# Helix swaps in a minibinder against a bacterial thioredoxin-like protein

The target is a thioredoxin-like fold domain-containing protein from Bacteria.

Target sequence: MKEIKVLGAKNCSTCSNLTSDIESKIKELGTEAKVEKVTEIIEIMKFGVMQTPAIVVNGKVVIKGRMPTSEEILNILQN

Starting binder sequence: SPSPAEVIIRNLRRLERDIESPRVKRMMSRAIRRFARSAEEAGGEVTVSIVEDLIDDMEDIVEQAERESPDSEMTRRLRQLLQILRNLLEELKN

The predicted pose of the binder on its target:
Amino acid sequence: MKEIKVLGAKNCSTCSNLTSDIESKIKELGTEAKVEKVTEIIEIMKFGVMQTPAIVVNGKVVIKGRMPTSEEILNILQN
Amino acid sequence: SPSPAEVIIRNLRRLERDIESPRVKRMMSRAIRRFARSAEEAGGEVTVSIVEDLIDDMEDIVEQAERESPDSEMTRRLRQLLQILRNLLEELKN
């Protein structure tokens, strides 16, 4: 089970949209993964992240300070 | 486990190391020291007033970075940090 976290403040609609997009792609591809949004600022900073949105895959930060491309999302889900 | 203040300080120090502008770097160093002292005086607690003071310092830092290099990656990172701190302030007020 791949664990994906989207790091972003509660009021970040872009971060919420990203989370929903990833959820939809998981269902479409049938990938064994789950995604959740992390909104608490101190928890976000524990990952060493001060640039949002950010994506964490199985505890490792793979993207920070920008939106991923569609290709990057597919690579995260399929690899 | 690190306190909230320690988490913030570690992240600010990490960003500080990447700052190339001597003036912006000195401003950041001073802000970090003021934040650390205030948090220590509050028993390690990160209060609304402590975060407000850090935000004030960060506004001056962002302004200086914008004057020097408005389109640089570092200036963008400093703007993002300021927004993160503003979001932290909202959390503390709620």
């Amino acid at each position: 089970m791949k664990e994906i976290k989207v790091l972003g403040a509660k009021n970040c609609s872009t971060c919420s949209n990203l989370t929903s997009d990833i959820e939809s792609k998981i269902k479409e591809l049938g990938t064994e993964a789950k995604v959740e949004k992390v909104t608490e600022i101190i928890e976000i900073m524990k990952f060493g992240v001060m640039q949002t949105p950010a994506i964490v895959v199985n505890g490792k930060v793979v993207i920070k300070g920008r939106m991923p491309t569609s290709e990057e999302i597919l690579n995260i889900l399929q690899n | 486990s690190p306190s909230p203040a320690e988490v913030i300080i570690r992240n600010l120090r990490r960003l500080e190391r990447d700052i190339e502008s001597p003036r912006v770097k000195r401003m950041m160093s001073r802000a970090i020291r003021r934040f650390a002292r205030s948090a220590e005086e509050a028993g390690g607690e990160v209060t609304v007033s402590i975060v407000e003071d850090l935000i004030d310092d960060m506004e001056d830092i962002v302004e200086q970075a914008e004057r020097e290099s408005p389109d640089s990656e570092m200036t963008r990172r400093l703007r993002q940090l300021l927004q993160i701190l503003r979001n932290l302030l909202e959390e503390l007020k709620n």

All structures here are modelled, and each verdict on binding rests on a score predicted for the interface, not on a measurement.

## Position 84 and the target's Met50

The first mutant carries two swaps in the binder's helix 4, Ile84→Val and Glu90→Arg. It is far inferior to the starting sequence by the score. Ile84 rests against the target's Met50, while Val84 only grazes Ile41, Met45 and Met50. The binder's Leu15, on helix 1, also lets go of Met50. Residue 90 has no steady contact in either version. Valine is smaller than isoleucine, which probably leaves Met50 less well covered. The starting sequence remains the parent sequence.

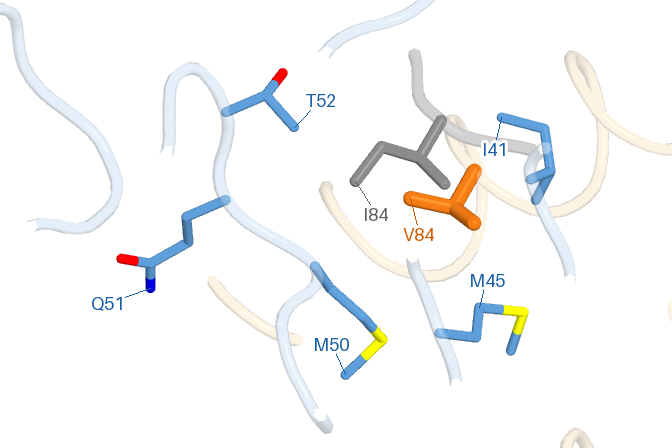
Close-up of Ile84→Val, with the old side chain in gray, the new one in orange and the target's Ile41, Met45, Met50, Gln51 and Thr52 in blue. These views use one predicted model apiece and draw its polar contacts as dashes; the text goes by what most predictions agree on, which may be fewer bonds.

The next mutant combines Ile8→Tyr and Leu15→Ile on helix 1 with Ile84→Leu on helix 4. It is expected to be a much weaker binder than the parent sequence, which stays in place. In the parent, Ile8 touches the target's Ile42 and Met45, and both Leu15 and Ile84 touch Met50. The model finds no reliable placement for the new side chains, so their contacts cannot be read. The bulk of Tyr8 may be hard to fit where Ile8 sat, but the three swaps are not separated.

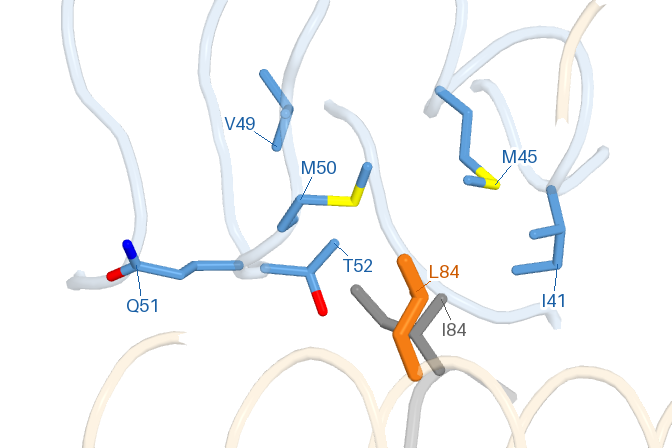
Close-up of Ile84→Leu beside the target's Ile41, Met45, Val49, Met50, Gln51 and Thr52.

Another mutant pairs Asp71→Arg, in a loop, with Ile84→Leu. By the score it is superior to the parent sequence, so both swaps are carried forward. Ile84 touches only the target's Met50; Leu84 reaches Ile41 and Met45 as well. That wider greasy contact is a likely reason for the gain. Residue 71 has no steady contact before or after, so the contacts give no sign of what Arg71 contributes.

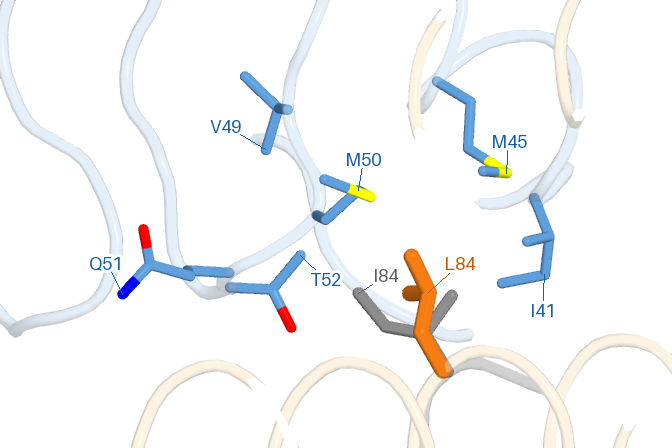
Close-up of Ile84→Leu, made here with Asp71→Arg, beside the target's Ile41, Met45, Val49, Met50, Gln51 and Thr52.

## Positions 87 and 88 beside Ile41 and Ile42

Two neighbours on helix 4 change together in this mutant: Asn87→Glu and Leu88→Ile. The result is expected to be a much weaker binder, and the parent sequence stands. Asn87 sits against the target's Ala9 and Ile41, and Leu88 against Ile41 and Ile42. Neither replacement is placed with any certainty. Glutamate is longer than asparagine and may crowd this spot, though the pair cannot be told apart.

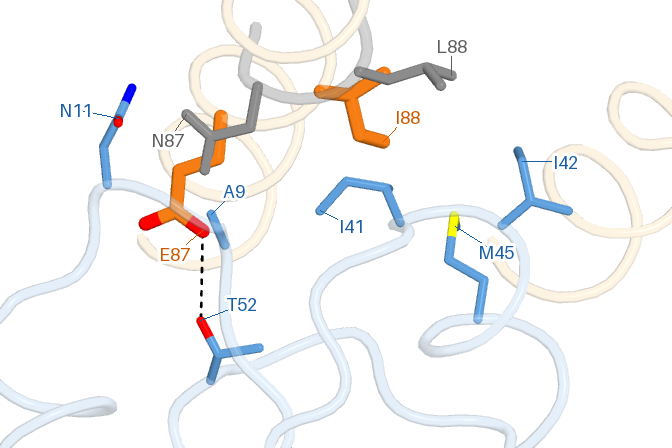
Close-up of Asn87→Glu and Leu88→Ile beside the target's Ala9, Asn11, Ile41, Ile42, Met45 and Thr52.

Leu84→Ile and Leu88→Phe make up the next mutant. It falls far below the parent sequence by the score, and neither swap is kept. Ile84 holds the target's Met50 and gains Gln51 but loses Ile41 and Met45. Phe88 keeps Leu88's contacts with Ile41 and Ile42. On helix 1, Asn11 loses Met45 and Leu15 loses Met50. The larger, aromatic Phe88 may disturb its surroundings even while touching the same residues.

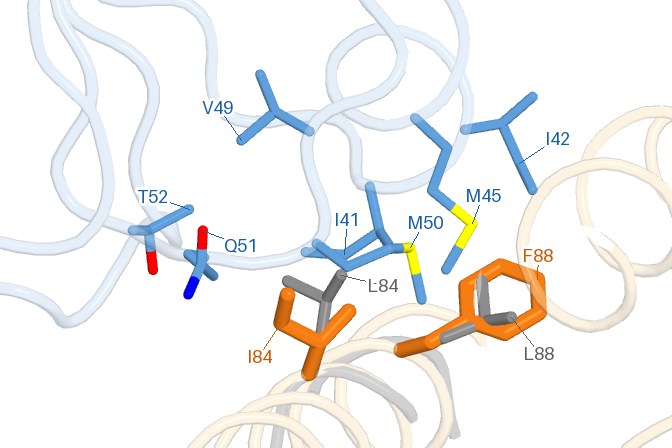
Close-up of Leu84→Ile and Leu88→Phe beside the target's Ile41, Ile42, Met45, Val49, Met50, Gln51 and Thr52.

## Positions 11 and 14 near Gly48, with helix 4 opposite

This mutant joins Asn11→Asp and Arg14→Glu on helix 1 to Leu88→Pro on helix 4. It is far inferior by the score, leaving the parent sequence unchanged. Asn11 touches the target's Met45 and Met50 and hydrogen-bonds to the backbone of Met45. Arg14 merely brushes Gly48, and Leu88 covers Ile41 and Ile42. None of the replacements has a dependable modelled position. Proline is a poor fit inside a helix, which may account for part of the loss.

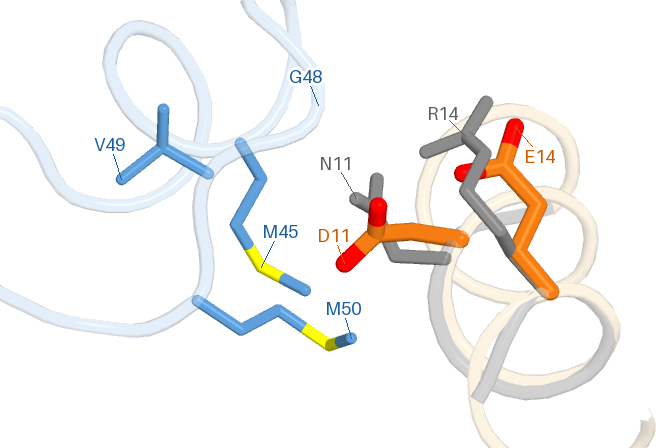
Close-up of Asn11→Asp and Arg14→Glu, with the mutant laid onto the earlier design's pose, beside the target's Met45, Gly48, Val49 and Met50.

Pro4→Ala, Leu84→Val and Glu91→Gln come together in the following mutant. It is expected to be a weaker binder than the parent sequence, which is retained. Ala4, on helix 1, still touches the target's Ile42. Gln91, on helix 4, keeps its contact with Ile41 and hydrogen-bonds to the backbones of Thr39 and Ile41, where Glu91 bonds only to that of Ile41. Val84, however, keeps Met50 and loses Ile41 and Met45. Its smaller side chain is the likeliest weakness visible here.

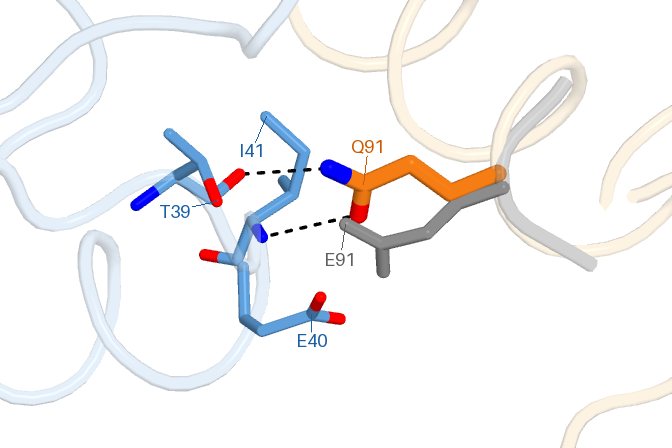
Close-up of Glu91→Gln beside the target's Thr39, Glu40 and Ile41.

The next mutant has Asn11→Gln, Arg14→Tyr and Leu88→Lys. Its score is far below that of the parent sequence, so nothing is carried forward. Asn11 again supplies the hydrogen bond to the backbone of the target's Met45, while Leu88 covers Ile41 and Ile42. The model is unsure where any of the three new side chains goes. Lys88 puts a charge against two greasy isoleucines, a plausible handicap, but it is not tested alone.

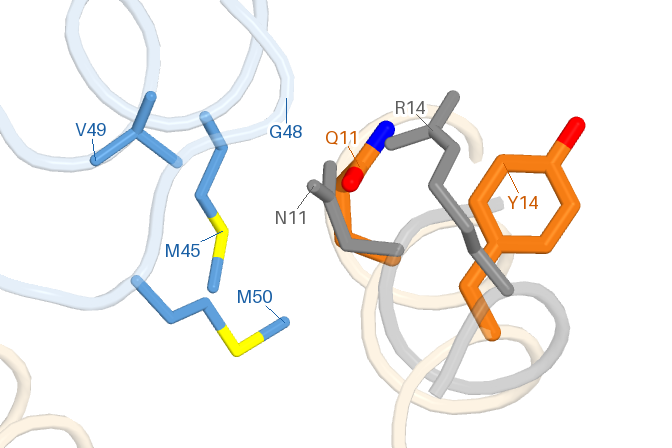
Close-up of Asn11→Gln and Arg14→Tyr beside the target's Met45, Gly48, Val49 and Met50.

Arg77→Ala and Leu88→Ile, both on helix 4, define another mutant. It is expected to bind much more weakly than the parent sequence, which keeps its place. Arg77 only skims the target's Gln51, whereas Leu88 sits firmly on Ile41 and Ile42. The new side chains have no trustworthy placement. Isoleucine is as greasy as leucine and the same size, so any fault at 88 would have to lie in its shape.

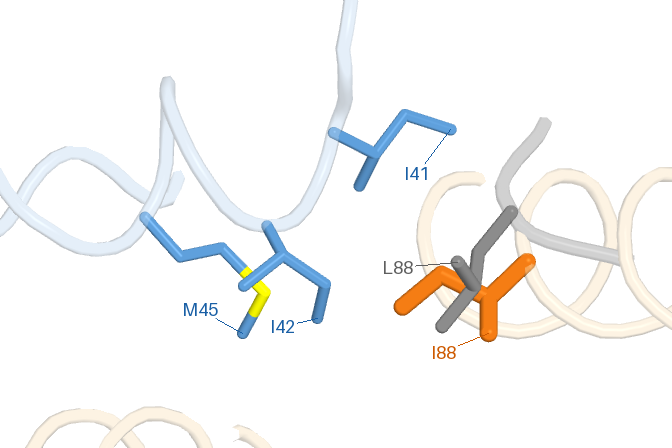
Close-up of Leu88→Ile beside the target's Ile41, Ile42 and Met45.

## The end of helix 4 beside Glu40

In this mutant the swaps are Asn87→Asp and Glu91→Gln. It is superior to the parent sequence by the score, and both swaps enter the new parent. Asp87 keeps the contacts of Asn87 with the target's Ala9 and Ile41. Gln91 still touches Glu40 and Ile41, and it hydrogen-bonds to the backbone of Thr39 as well as that of Ile41. Removing a negative charge from beside the target's Glu40 probably helps, although the two swaps are not separated.

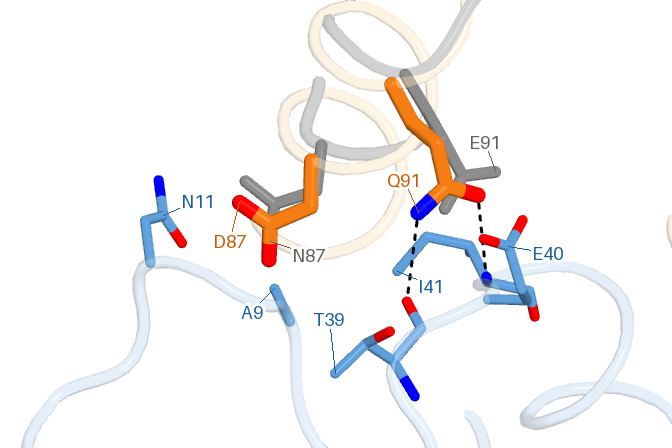
Close-up of Asn87→Asp and Glu91→Gln beside the target's Ala9, Asn11, Thr39, Glu40 and Ile41.

## Around Met50 from both helices

Three swaps form the next mutant: Val51→Ala on helix 3, Ser69→Ala in a loop and Leu81→Gly on helix 4. It is expected to be a stronger binder than the parent sequence, and all three are carried forward. Residues 51 and 69 have no steady target contact before or after. Leu81 rests on the target's Met50, which Gly81 hardly reaches. Leu12 and Leu85 now touch Met50, while Leu15 loses it and Asn11 loses Met45. Glycine has no side chain, which may leave room for this exchange.

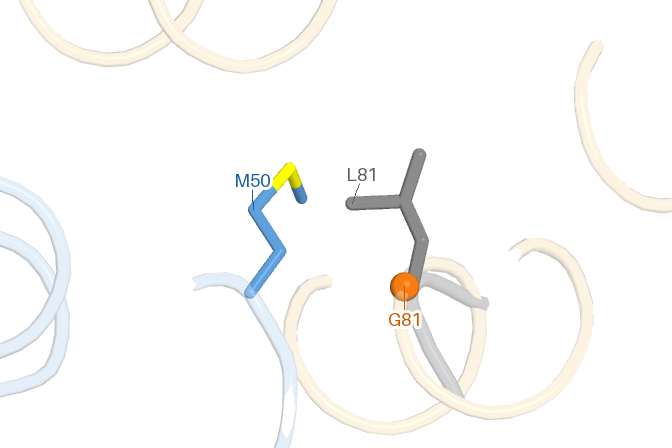
Close-up of Leu81→Gly beside the target's Met50.

Asn11→Asp, Gly81→Val and Gln91→Glu are combined in this mutant. By the score it is far inferior, and the parent sequence holds. Asn11 hydrogen-bonds to the backbone of the target's Met45 and touches Gly48 and Met50. Gln91 bonds to the backbones of Thr39 and Ile41. No new side chain is modelled with confidence. Glu91 brings back a negative charge near the target's Glu40, one possible cost among three swaps.

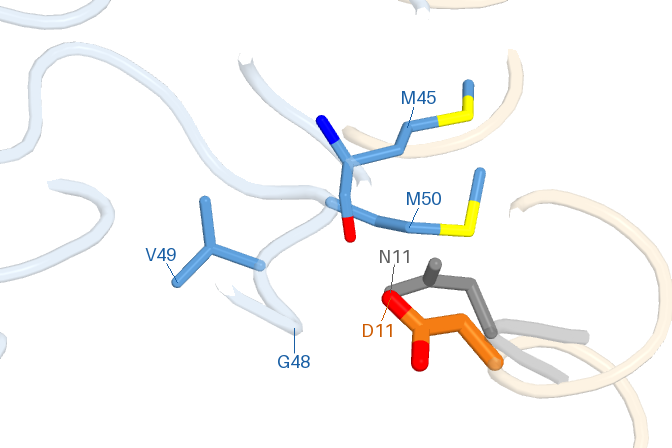
Close-up of Asn11→Asp, with the mutant laid onto the earlier design's pose, beside the target's Met45, Gly48, Val49 and Met50.

Arg14→Gln joins Leu84→Trp in the following mutant. It is expected to be a much weaker binder, and the parent sequence is kept. Trp84 holds the target's Ile41, Met45 and Met50 and adds Ile44 and Thr52; Asn11 regains Met45. Elsewhere, contacts vanish: Val7 leaves Ile42, Leu12 leaves Met50, and Arg76 loses its hydrogen bond to the backbone of Gly65. Gln14 also lacks Arg14's hydrogen bond to the backbone of Gly48. Tryptophan's bulk probably unsettles the neighbouring contacts.

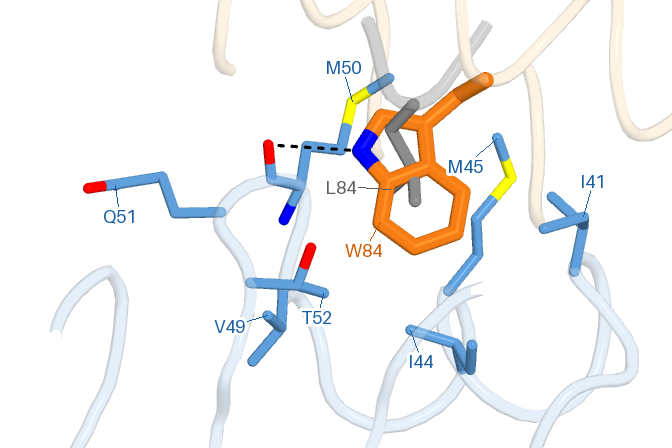
Close-up of Leu84→Trp beside the target's Ile41, Ile44, Met45, Val49, Met50, Gln51 and Thr52.

## Helix 1 along Ile42, Met45 and Lys46

Val7→Thr and Ile8→Val change adjacent residues on helix 1. This mutant is level with the parent sequence by the score, so the parent stays. Thr7 keeps all of Val7's contacts, with the target's Ile42, Met45 and Lys46. Val8 keeps Met45 but loses Ile42, and Asn11 gains Met45. The swaps are modest in size, which fits the unchanged result.

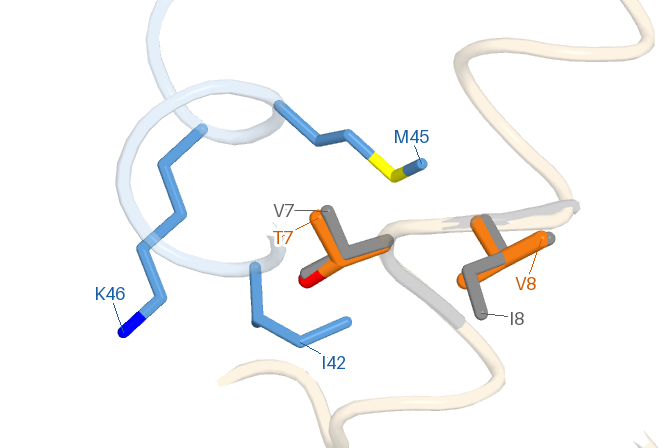
Close-up of Val7→Thr and Ile8→Val beside the target's Ile42, Met45 and Lys46.

The next mutant carries Val7→Tyr and, on helix 4, Arg76→His. It is expected to bind about as well as the parent sequence, which again remains. Tyr7 touches only the target's Lys46, giving up Ile42 and Met45. His76 barely meets Gly65, where Arg76 hydrogen-bonds to the backbone. The contacts alone suggest a loss, so they do not explain the steady score.

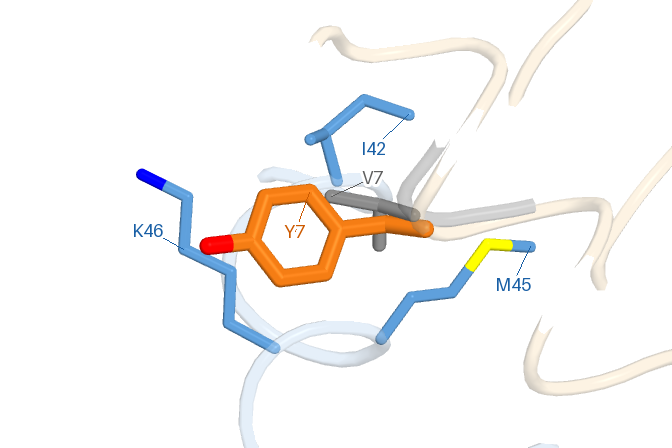
Close-up of Val7→Tyr beside the target's Ile42, Met45 and Lys46.

Ile8→Gln and Leu84→Gln place the same residue on both helices. The mutant is far inferior to the parent sequence by the score, and neither swap is retained. Ile8 covers the target's Ile42 and Met45; Leu84 covers Ile41, Met45 and Met50. The model cannot settle where the glutamines sit. Their polar side chains probably suit these greasy surfaces poorly.

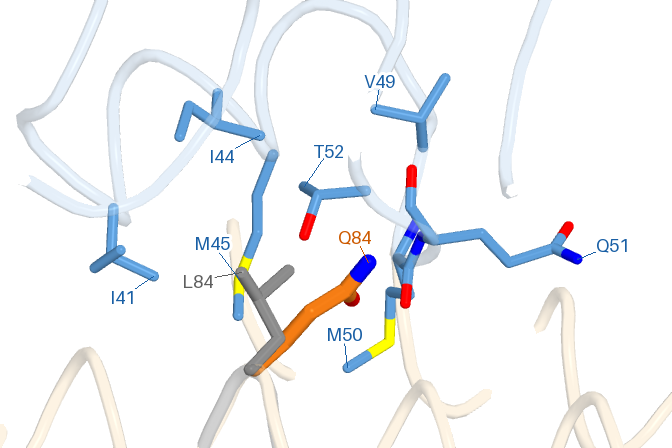
Close-up of Leu84→Gln, with the mutant laid onto the earlier design's pose, beside the target's Ile41, Ile44, Met45, Val49, Met50, Gln51 and Thr52.

## Both helices between Ala9 and Met50

Asp87→Glu and Leu88→Pro meet in this mutant. It is expected to be a much weaker binder, so the parent sequence stands. Asp87 touches the target's Ala9 and Ile41, and Leu88 touches Ile41 and Ile42. Neither new residue is placed reliably. Glutamate keeps aspartate's charge but is longer, so size may matter at 87; proline's share of the loss remains unknown.

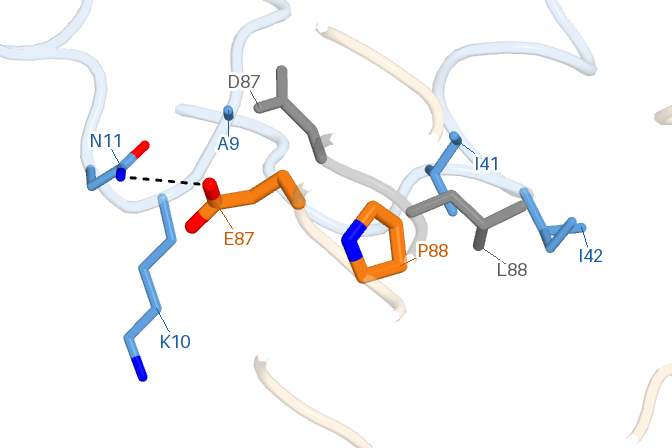
Close-up of Asp87→Glu and Leu88→Pro beside the target's Ala9, Lys10, Asn11, Ile41 and Ile42.

On helix 1, Asn11→Lys accompanies Leu15→Met. The mutant is far inferior by the score, and the parent sequence is unchanged. Lys11 touches the target's Met45, Gly48 and Met50 but loses Asn11's hydrogen bond to the backbone of Met45. Met15 touches Met50 more fully than Leu15 does. In exchange, Leu12 and Leu85 lose Met50, and Arg76 loses its bond to the backbone of Gly65. The longer, charged Lys11 may be hard to accommodate.

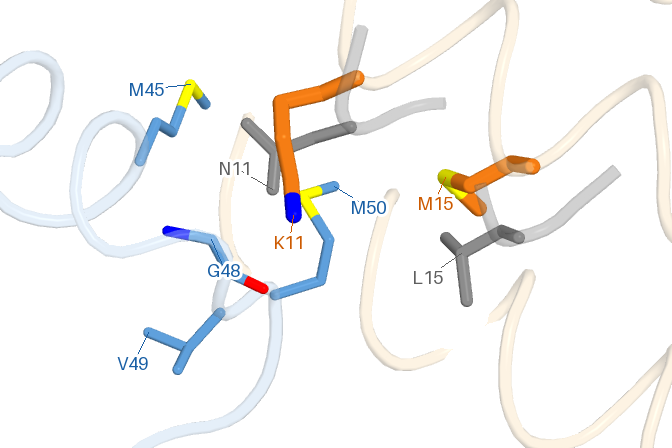
Close-up of Asn11→Lys and Leu15→Met beside the target's Met45, Gly48, Val49 and Met50.

Val7→Arg, Asp87→Ala and Leu88→Arg form a mutant spanning both helices. It is expected to be a much weaker binder than the parent sequence, and none of its swaps is adopted. Val7 touches the target's Ile42, Met45 and Lys46, Asp87 touches Ala9 and Ile41, and Leu88 touches Ile41 and Ile42. The replacements have no firm modelled position. Both arginines bring charge to places where greasy side chains meet Ile42, a probable drawback.

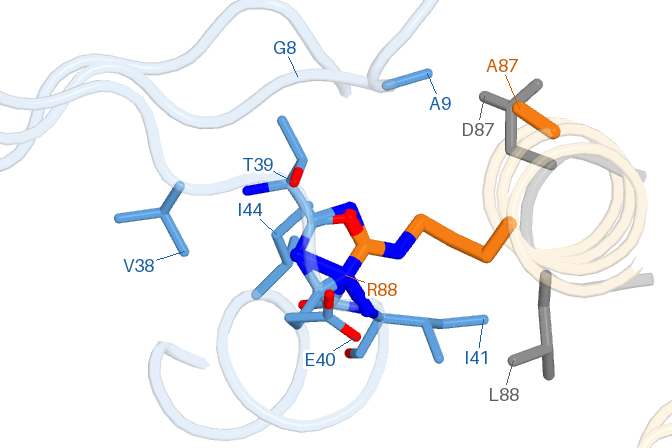
Close-up of Asp87→Ala and Leu88→Arg beside the target's Gly8, Ala9, Val38, Thr39, Glu40, Ile41 and Ile44.

## The best design

The best design overall is the parent sequence carrying Asp71→Arg, Ile84→Leu, Asn87→Asp, Glu91→Gln, Val51→Ala, Ser69→Ala and Leu81→Gly. It is far superior to the starting sequence by the score.

Best binder sequence: SPSPAEVIIRNLRRLERDIESPRVKRMMSRAIRRFARSAEEAGGEVTVSIAEDLIDDMEDIVEQAEREAPRSEMTRRLRQGLQLLRDLLEQLKN

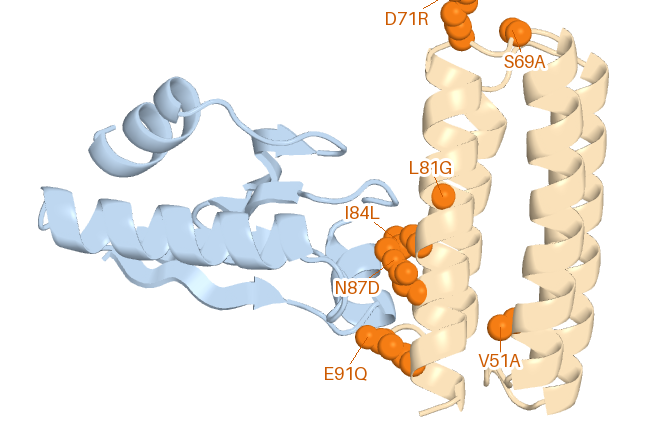
The whole final complex, with the target in pale blue, the binder in pale orange and the side chains that differ from the start as orange spheres.

## What this target wants from a binder

The predictions favor two helices that cover the target's Ile41, Ile42, Met45 and Met50 with greasy side chains. At 84, leucine looks best: valine, isoleucine, tryptophan and glutamine all appear in weaker-scoring mutants. Leu88 is best left alone, since isoleucine, phenylalanine, proline, lysine and arginine each coincide with a large loss, though always alongside other swaps.

On helix 1, positions 7 and 8 tolerate modest changes, and even Tyr7 holds level. Arginine at 7, and tyrosine or glutamine at 8, occur only in much poorer mutants. Leu15 is also worth keeping, with less certainty.

Polar positions need a particular side chain rather than just any polar one. Asn11, which hydrogen-bonds to the backbone of the target's Met45, has no successful replacement among aspartate, glutamine and lysine. Arg14, near Gly48, likewise has none among glutamate, tyrosine and glutamine. At 87, asparagine or aspartate is favored over the longer glutamate. At 91, neutral glutamine is favored beside the target's Glu40. Glycine at 81 belongs to the best design, but its own effect is never isolated.

Above all, the predictions advise against charge or polarity facing the isoleucines, and against bulk that costs neighbouring contacts, even when the new side chain itself touches more of the target.